# Mutating a minibinder against the bacterial UPF0235 protein ENK20_03935

Target sequence: MAAGASWCRWEDGDLLVQVRVQPRARHDAIEGVRAGRLLVRVTAPPAEGRANAAVARLLARACGVAPSRVELVRGAGGREKTLRVRGARRLPWEGGPA

Starting binder sequence: SLEDVLLDLYDAVMFLIDISEEQGDAELVARFKALKARADAAIANKDAEEGLRIAREAYDGARELIRRHGNSKDLERIAAELREVIRQLAQ

A model of the two together, with the target as the first chain:
């Protein structure tokens, strides 16, 4: 059932992922889904687009694609972001859409 | 929103785990991991009162980290974030 799919969905073969980002963490990690968002920790600071790049790289790895296939589509300046993963080979976490 | 405040709490507890692990303080690591599990449940249940209890315990733990291992900019920021969470949940 798609009850937990609010955090990600398929759109024309791409995966749209809703994330909440914790910058300045000690390790890059995906921490699971909470409150309809995939929690993502990155070591990068929040400024200068470095956290955005780190999130994209982490999602690319989790989805089995090159980082160039991941783009930020919403939320550049906030903790809550939407990313598009072109050609995702797998979901970045359990409980996503089929 | 309540869920946003509870997520702020969860984030702060995760940082406290990070710092405790960096310091090699297994007791505080275990303590903050227990708070993390309770925060997970509070988020799922939208439980503001449990969130407030967790936030107060996390703040006490942050103070204990400072006492045991010294202060830092990271600990000051986390303590401030926890005070704000406490303020929001107490109203």

All structures here are computed rather than measured, as is every verdict on whether a mutation strengthens, weakens or maintains binding.

## Asp8→Ser

Asp8, on the binder's first helix, forms salt bridges with the target's Arg20 and Arg79. The Asp8→Ser candidate is predicted to roughly preserve affinity, and the starting design stays. Serine gives up both bridges but hydrogen-bonds to Arg20, which may partly compensate.

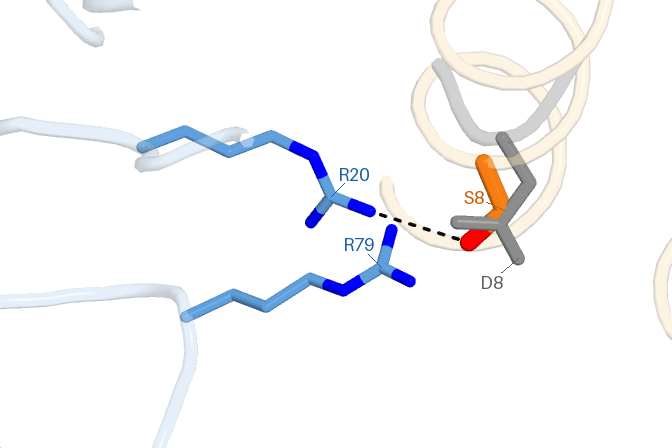
Asp8→Ser beside Arg20 and Arg79, with the old side chain gray, the new one orange and target residues blue. Only one of the repeated predictions is pictured each time, with dashes for its possible hydrogen bonds; the text follows the consensus of the predictions, so the two can differ.

## Asp11→Gln

One turn along, the binder's Asp11 makes a salt bridge with the target's Arg20, packs against Gln22 and shares a backbone hydrogen bond with it. Under Asp11→Gln, predicted affinity goes up, making this the best design so far. Glutamine keeps both Gln22 contacts without the bridge, suggesting that a longer, neutral side chain suits this spot.

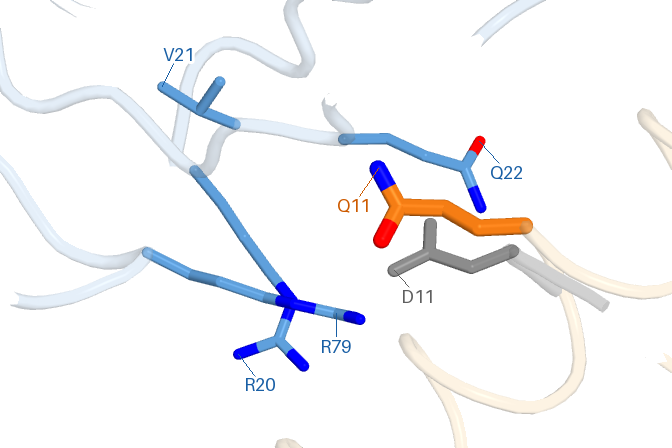
Asp11→Gln with the target's Arg20, Val21, Gln22 and Arg79.

## Tyr10→Arg

The binder's Tyr10 hydrogen-bonds to the target's Arg34 and rests against Arg34 and Leu39. Tyr10→Arg renders the binder far less potent in the prediction and is discarded. No reliable pose emerges, but repulsion from Arg34 is a plausible cause.

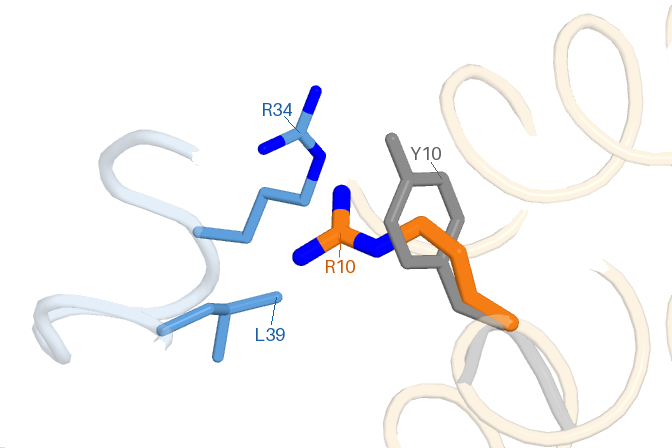
Tyr10→Arg, laid onto the earlier design's pose, with the target's Arg34 and Leu39.

## Tyr10→Leu

Leucine next replaces the same tyrosine, which lies against the target's Arg34 and Leu39. The candidate is predicted to perform better than the best design so far, and Leu10 is carried forward.

Leucine retains only the packing on Arg34, so the hydrogen bond appears dispensable. Elsewhere, the binder's Ile19 meets the target's Arg26, its Lys36 approaches the like-charged Arg34, and its Leu7 leaves Ala35. A compact nonpolar side chain may let the helix settle more favorably.

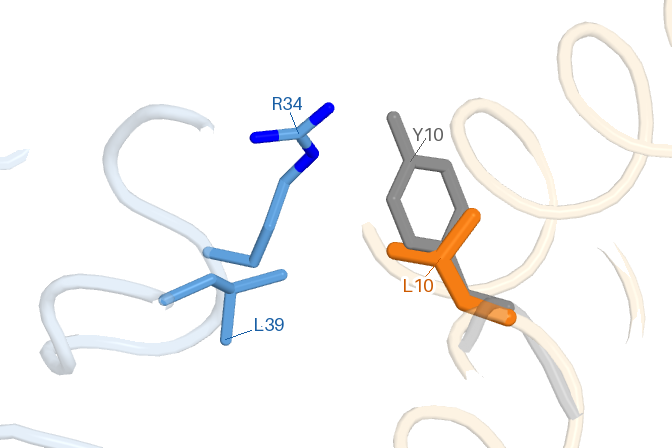
Tyr10→Leu with the target's Arg34 and Leu39.

## Leu7→Tyr

Leu7, on the first helix, packs against the target's Arg20, Arg34 and Leu39. Set against the best design so far, Leu7→Tyr is a weaker predicted binder and is dropped.

Tyrosine touches the same residues, but its neighbors shift. The binder's Asp8 and Gln11 gain hydrogen bonds, while its Asp4 loses a salt bridge with the target's Arg37 and its Glu3 leaves Ala35. The larger ring probably displaces this end of the helix.

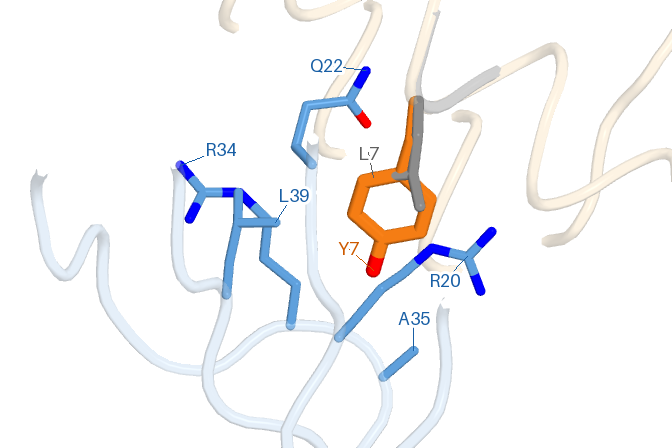
Leu7→Tyr, with the old binder laid onto the new pose, beside the target's Arg20, Gln22, Arg34, Ala35 and Leu39.

## Asp8→Asn

The binder's Asp8 still bridges the target's Arg20 and Arg79. Asp8→Asn is predicted to lower affinity sharply, so aspartate stays. Asparagine hydrogen-bonds to Arg20, and the binder's Ile19 loses contact with Arg26. Serine removed the same charge harmlessly, though in an earlier design, so the local contacts do not explain the difference.

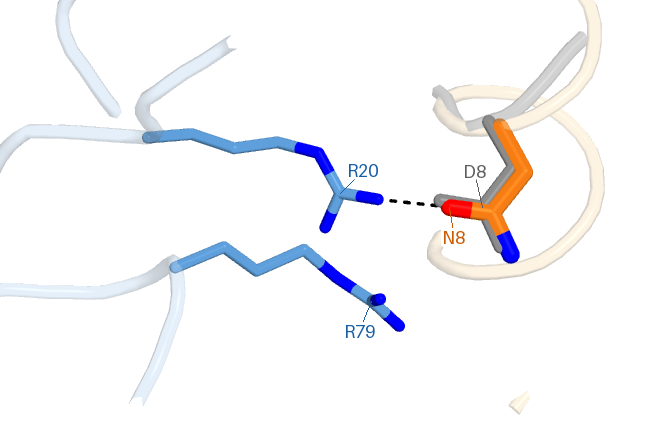
Asp8→Asn with the target's Arg20 and Arg79.

## Gln11→Phe

In the current design, the binder's Gln11 hydrogen-bonds to the target's Arg20 and meets Gln22 through packing and a backbone hydrogen bond. Under Gln11→Phe, predicted affinity rises greatly, and this becomes the best design so far.

The ring lies against Arg20, Gln22, Leu39 and Arg41, all on target strands. Arginine and glutamine have hydrocarbon stems that, together with leucine, can form a nonpolar bed. Covering it probably outweighs the lost hydrogen bonds and the lost packing of the binder's Glu22 on Arg26.

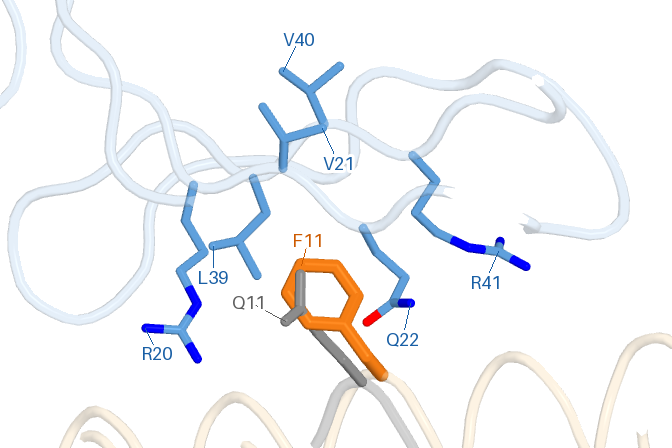
Gln11→Phe with the target's Arg20, Val21, Gln22, Leu39, Val40 and Arg41.

## Phe11→Asn

The binder's Phe11 now spans the target's Arg20, Gln22, Leu39 and Arg41. Phe11→Asn makes the binder much less potent in the model and is rejected. Asparagine reaches only Gln22, and the binder's Leu7 loses Leu39. A new hydrogen bond to Gln22 seems a poor exchange for broad packing.

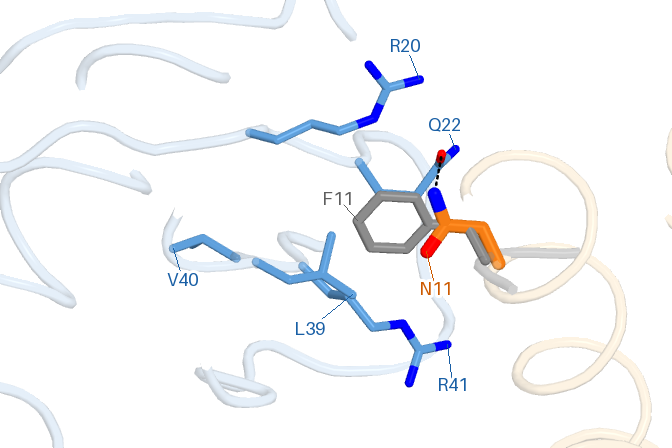
Phe11→Asn with the target's Arg20, Gln22, Leu39, Val40 and Arg41.

## Glu3→Tyr

Near the start of the first helix, Glu3 rests on the target's loop residue Ala35. The Glu3→Tyr candidate is predicted to perform worse than the best design so far and is set aside. Tyrosine gains no new partner, and the binder's Asp4 loses its bridge to Arg37, which may account for the decline.

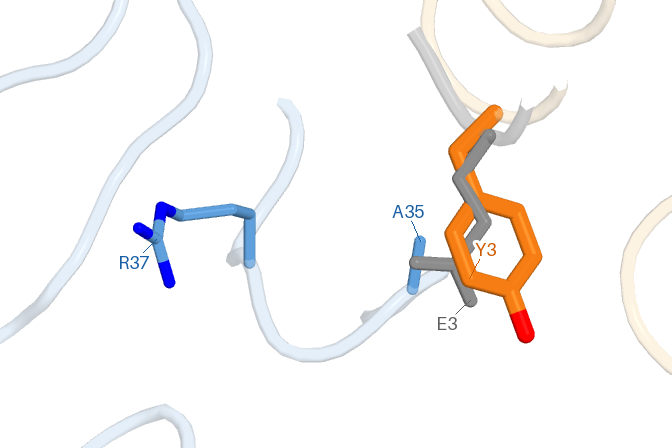
Glu3→Tyr with the target's Ala35 and Arg37.

## Asp74→Tyr

Asp74, on the binder's fourth helix, forms a salt bridge with Arg26 in a target loop. Compared with the best design so far, Asp74→Tyr is a far weaker predicted binder and is not kept. Tyrosine packs against Arg26, while the binder's Ile19 loses contact with it. This arginine appears to prefer an opposite charge to a ring here.

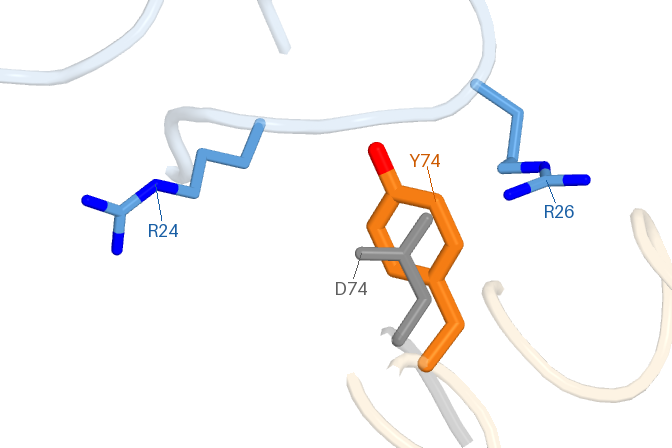
Asp74→Tyr with the target's Arg24 and Arg26.

## Asp18→Gln

Back on the first helix, Asp18 packs against the target's Arg26 and makes a salt bridge with Arg41. Asp18→Gln is predicted to be strongly affinity-lowering, so aspartate remains. The model finds no dependable placement for this candidate. Losing the charge that pairs with Arg41 is a likely cause, though glutamine is also longer.

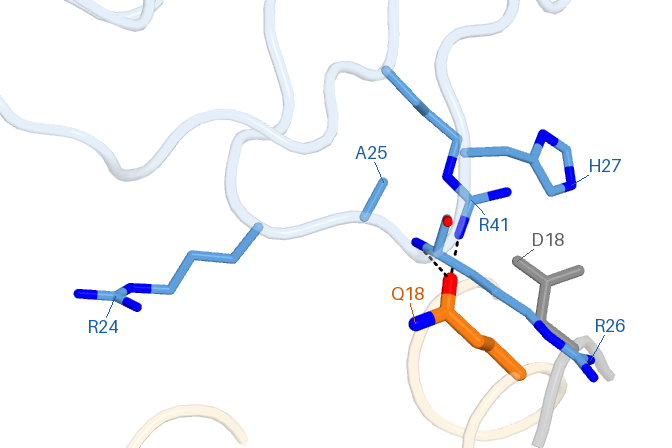
Asp18→Gln with the target's Arg24, Ala25, Arg26, His27 and Arg41.

## Phe11→His

Histidine offers a different ring where the binder's Phe11 covers the target's Arg20, Gln22, Leu39 and Arg41. Under Phe11→His, predicted affinity falls steeply, and phenylalanine is retained.

Histidine touches only Gln22 and Ala25. The binder's Glu22 regains packing on Arg26, but its Leu7 loses Leu39 and its Asp4 loses the Arg37 bridge. A ring alone is apparently insufficient: size and nonpolar character probably matter too.

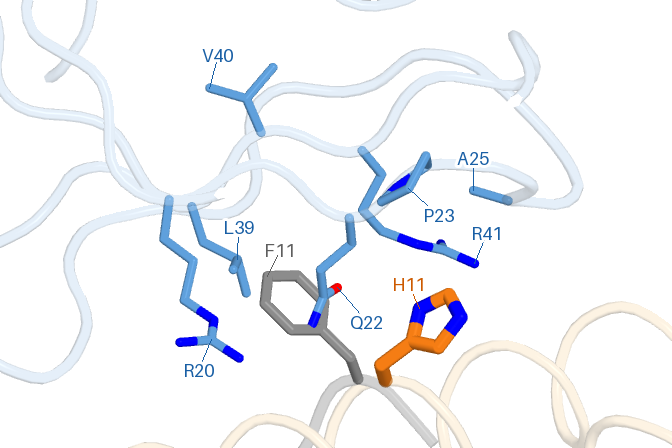
Phe11→His with the target's Arg20, Gln22, Pro23, Ala25, Leu39, Val40 and Arg41.

## Asp18→Trp

Tryptophan replaces the binder's Asp18, which touches the target's Arg26 and pairs with Arg41. Asp18→Trp leaves the binder far less potent by prediction and is discarded. The binding pose is uncertain. As with glutamine, the side chain grows and the charge disappears, suggesting that this position needs a short acid.

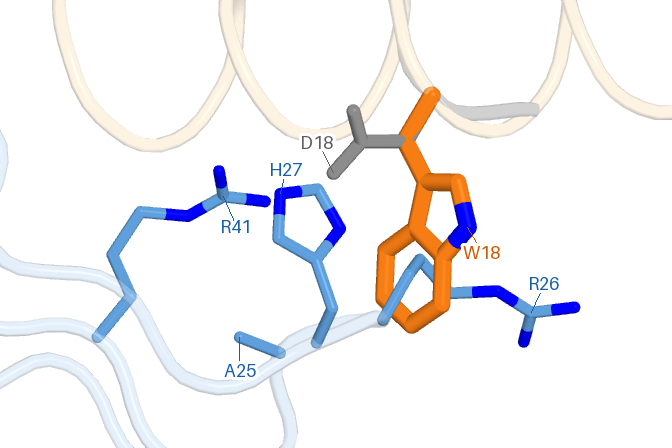
Asp18→Trp, laid onto the earlier design's pose, with the target's Ala25, Arg26, His27 and Arg41.

## Met14→Asn

Met14, midway along the first helix, packs against the target's Glu31 and Arg41. The Met14→Asn candidate is predicted to fare much worse than the best design so far and is dropped.

Asparagine touches Arg41 but no longer Glu31. New contacts from the binder's Asp4 and Phe11, and the departure of its Lys36 from the target's Arg34, do not make up the loss. Methionine's long nonpolar chain probably fills space that asparagine cannot.

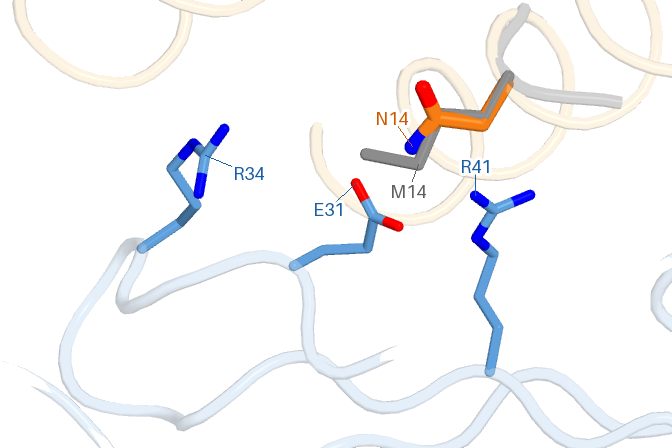
Met14→Asn with the target's Glu31, Arg34 and Arg41.

## Glu22→Asn

The binder's Glu22, late in the first helix, forms a salt bridge with the target's Arg26. Set against the best design so far, Glu22→Asn is a weaker predicted binder, so glutamate stays. Asparagine only grazes Arg26, and the binder's Ile19 loses its contact there. Both charge and reach probably count.

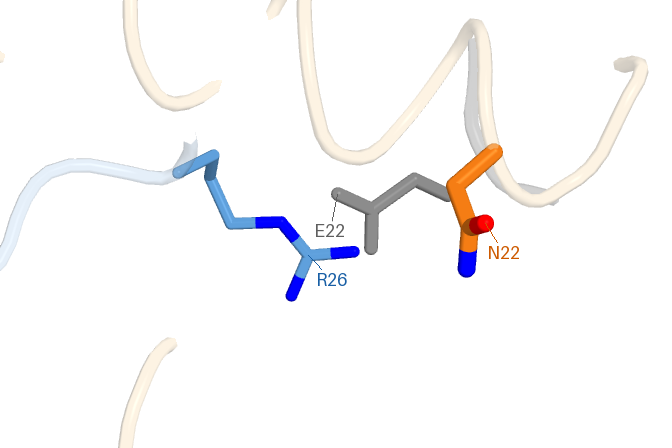
Glu22→Asn with the target's Arg26.

## Leu7→Trp

Tryptophan takes the place of the binder's Leu7, which sits among the target's Arg20, Arg34 and Leu39. Leu7→Trp is predicted to reduce affinity greatly and is rejected. No trustworthy pose results, but the trend from leucine through tyrosine to tryptophan suggests limited room.

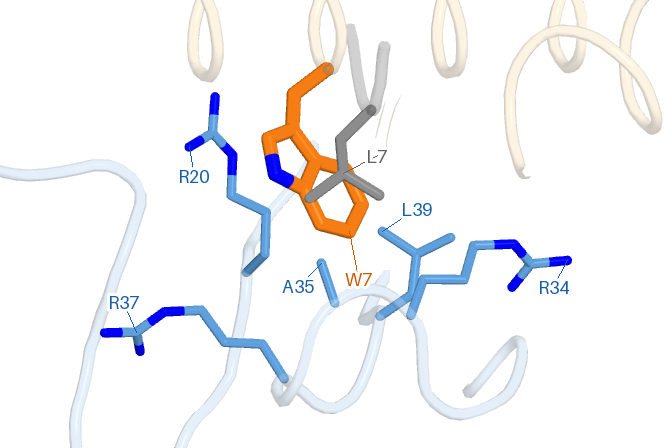
Leu7→Trp with the target's Arg20, Arg34, Ala35, Arg37 and Leu39.

## The resulting design

The best design overall carries Tyr10→Leu and Asp11→Phe, the latter reached by way of glutamine. It is predicted to bind far better than the starting design, with a confidently modelled interface.

Final binder sequence: SLEDVLLDLLFAVMFLIDISEEQGDAELVARFKALKARADAAIANKDAEEGLRIAREAYDGARELIRRHGNSKDLERIAAELREVIRQLAQ

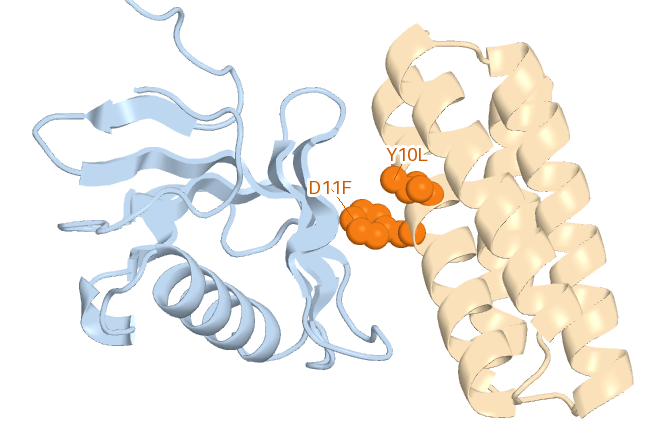
The final complex, with the target pale blue, the binder pale orange and the side chains that differ from the start as orange spheres.

## What this target wants from a binder

The predictions favor a helix that lays nonpolar side chains across the target's arginine-rich strands. At binder position 11 they favor phenylalanine, covering the target's Arg20, Gln22, Leu39 and Arg41. Around it they favor leucine at positions 7 and 10 and methionine at 14.

Acids flank this core. The predictions favor keeping the binder's Asp18 paired with the target's Arg41, and its Glu22 and Asp74 with Arg26. Asp8 is the cautious choice beside Arg20 and Arg79, although serine is tolerated in the starting design. The binder's Asp4 and Asp40 also pair with arginines but remain untested.

The predictions disfavor large rings at binder positions 3, 7, 18 and 74, arginine at 10, polar residues at 11, and asparagine at 8, 14 or 22. Even on so positively charged a surface, an acid is not always preferred: where arginine stems lie beside a leucine, nonpolar packing can be worth more than a salt bridge.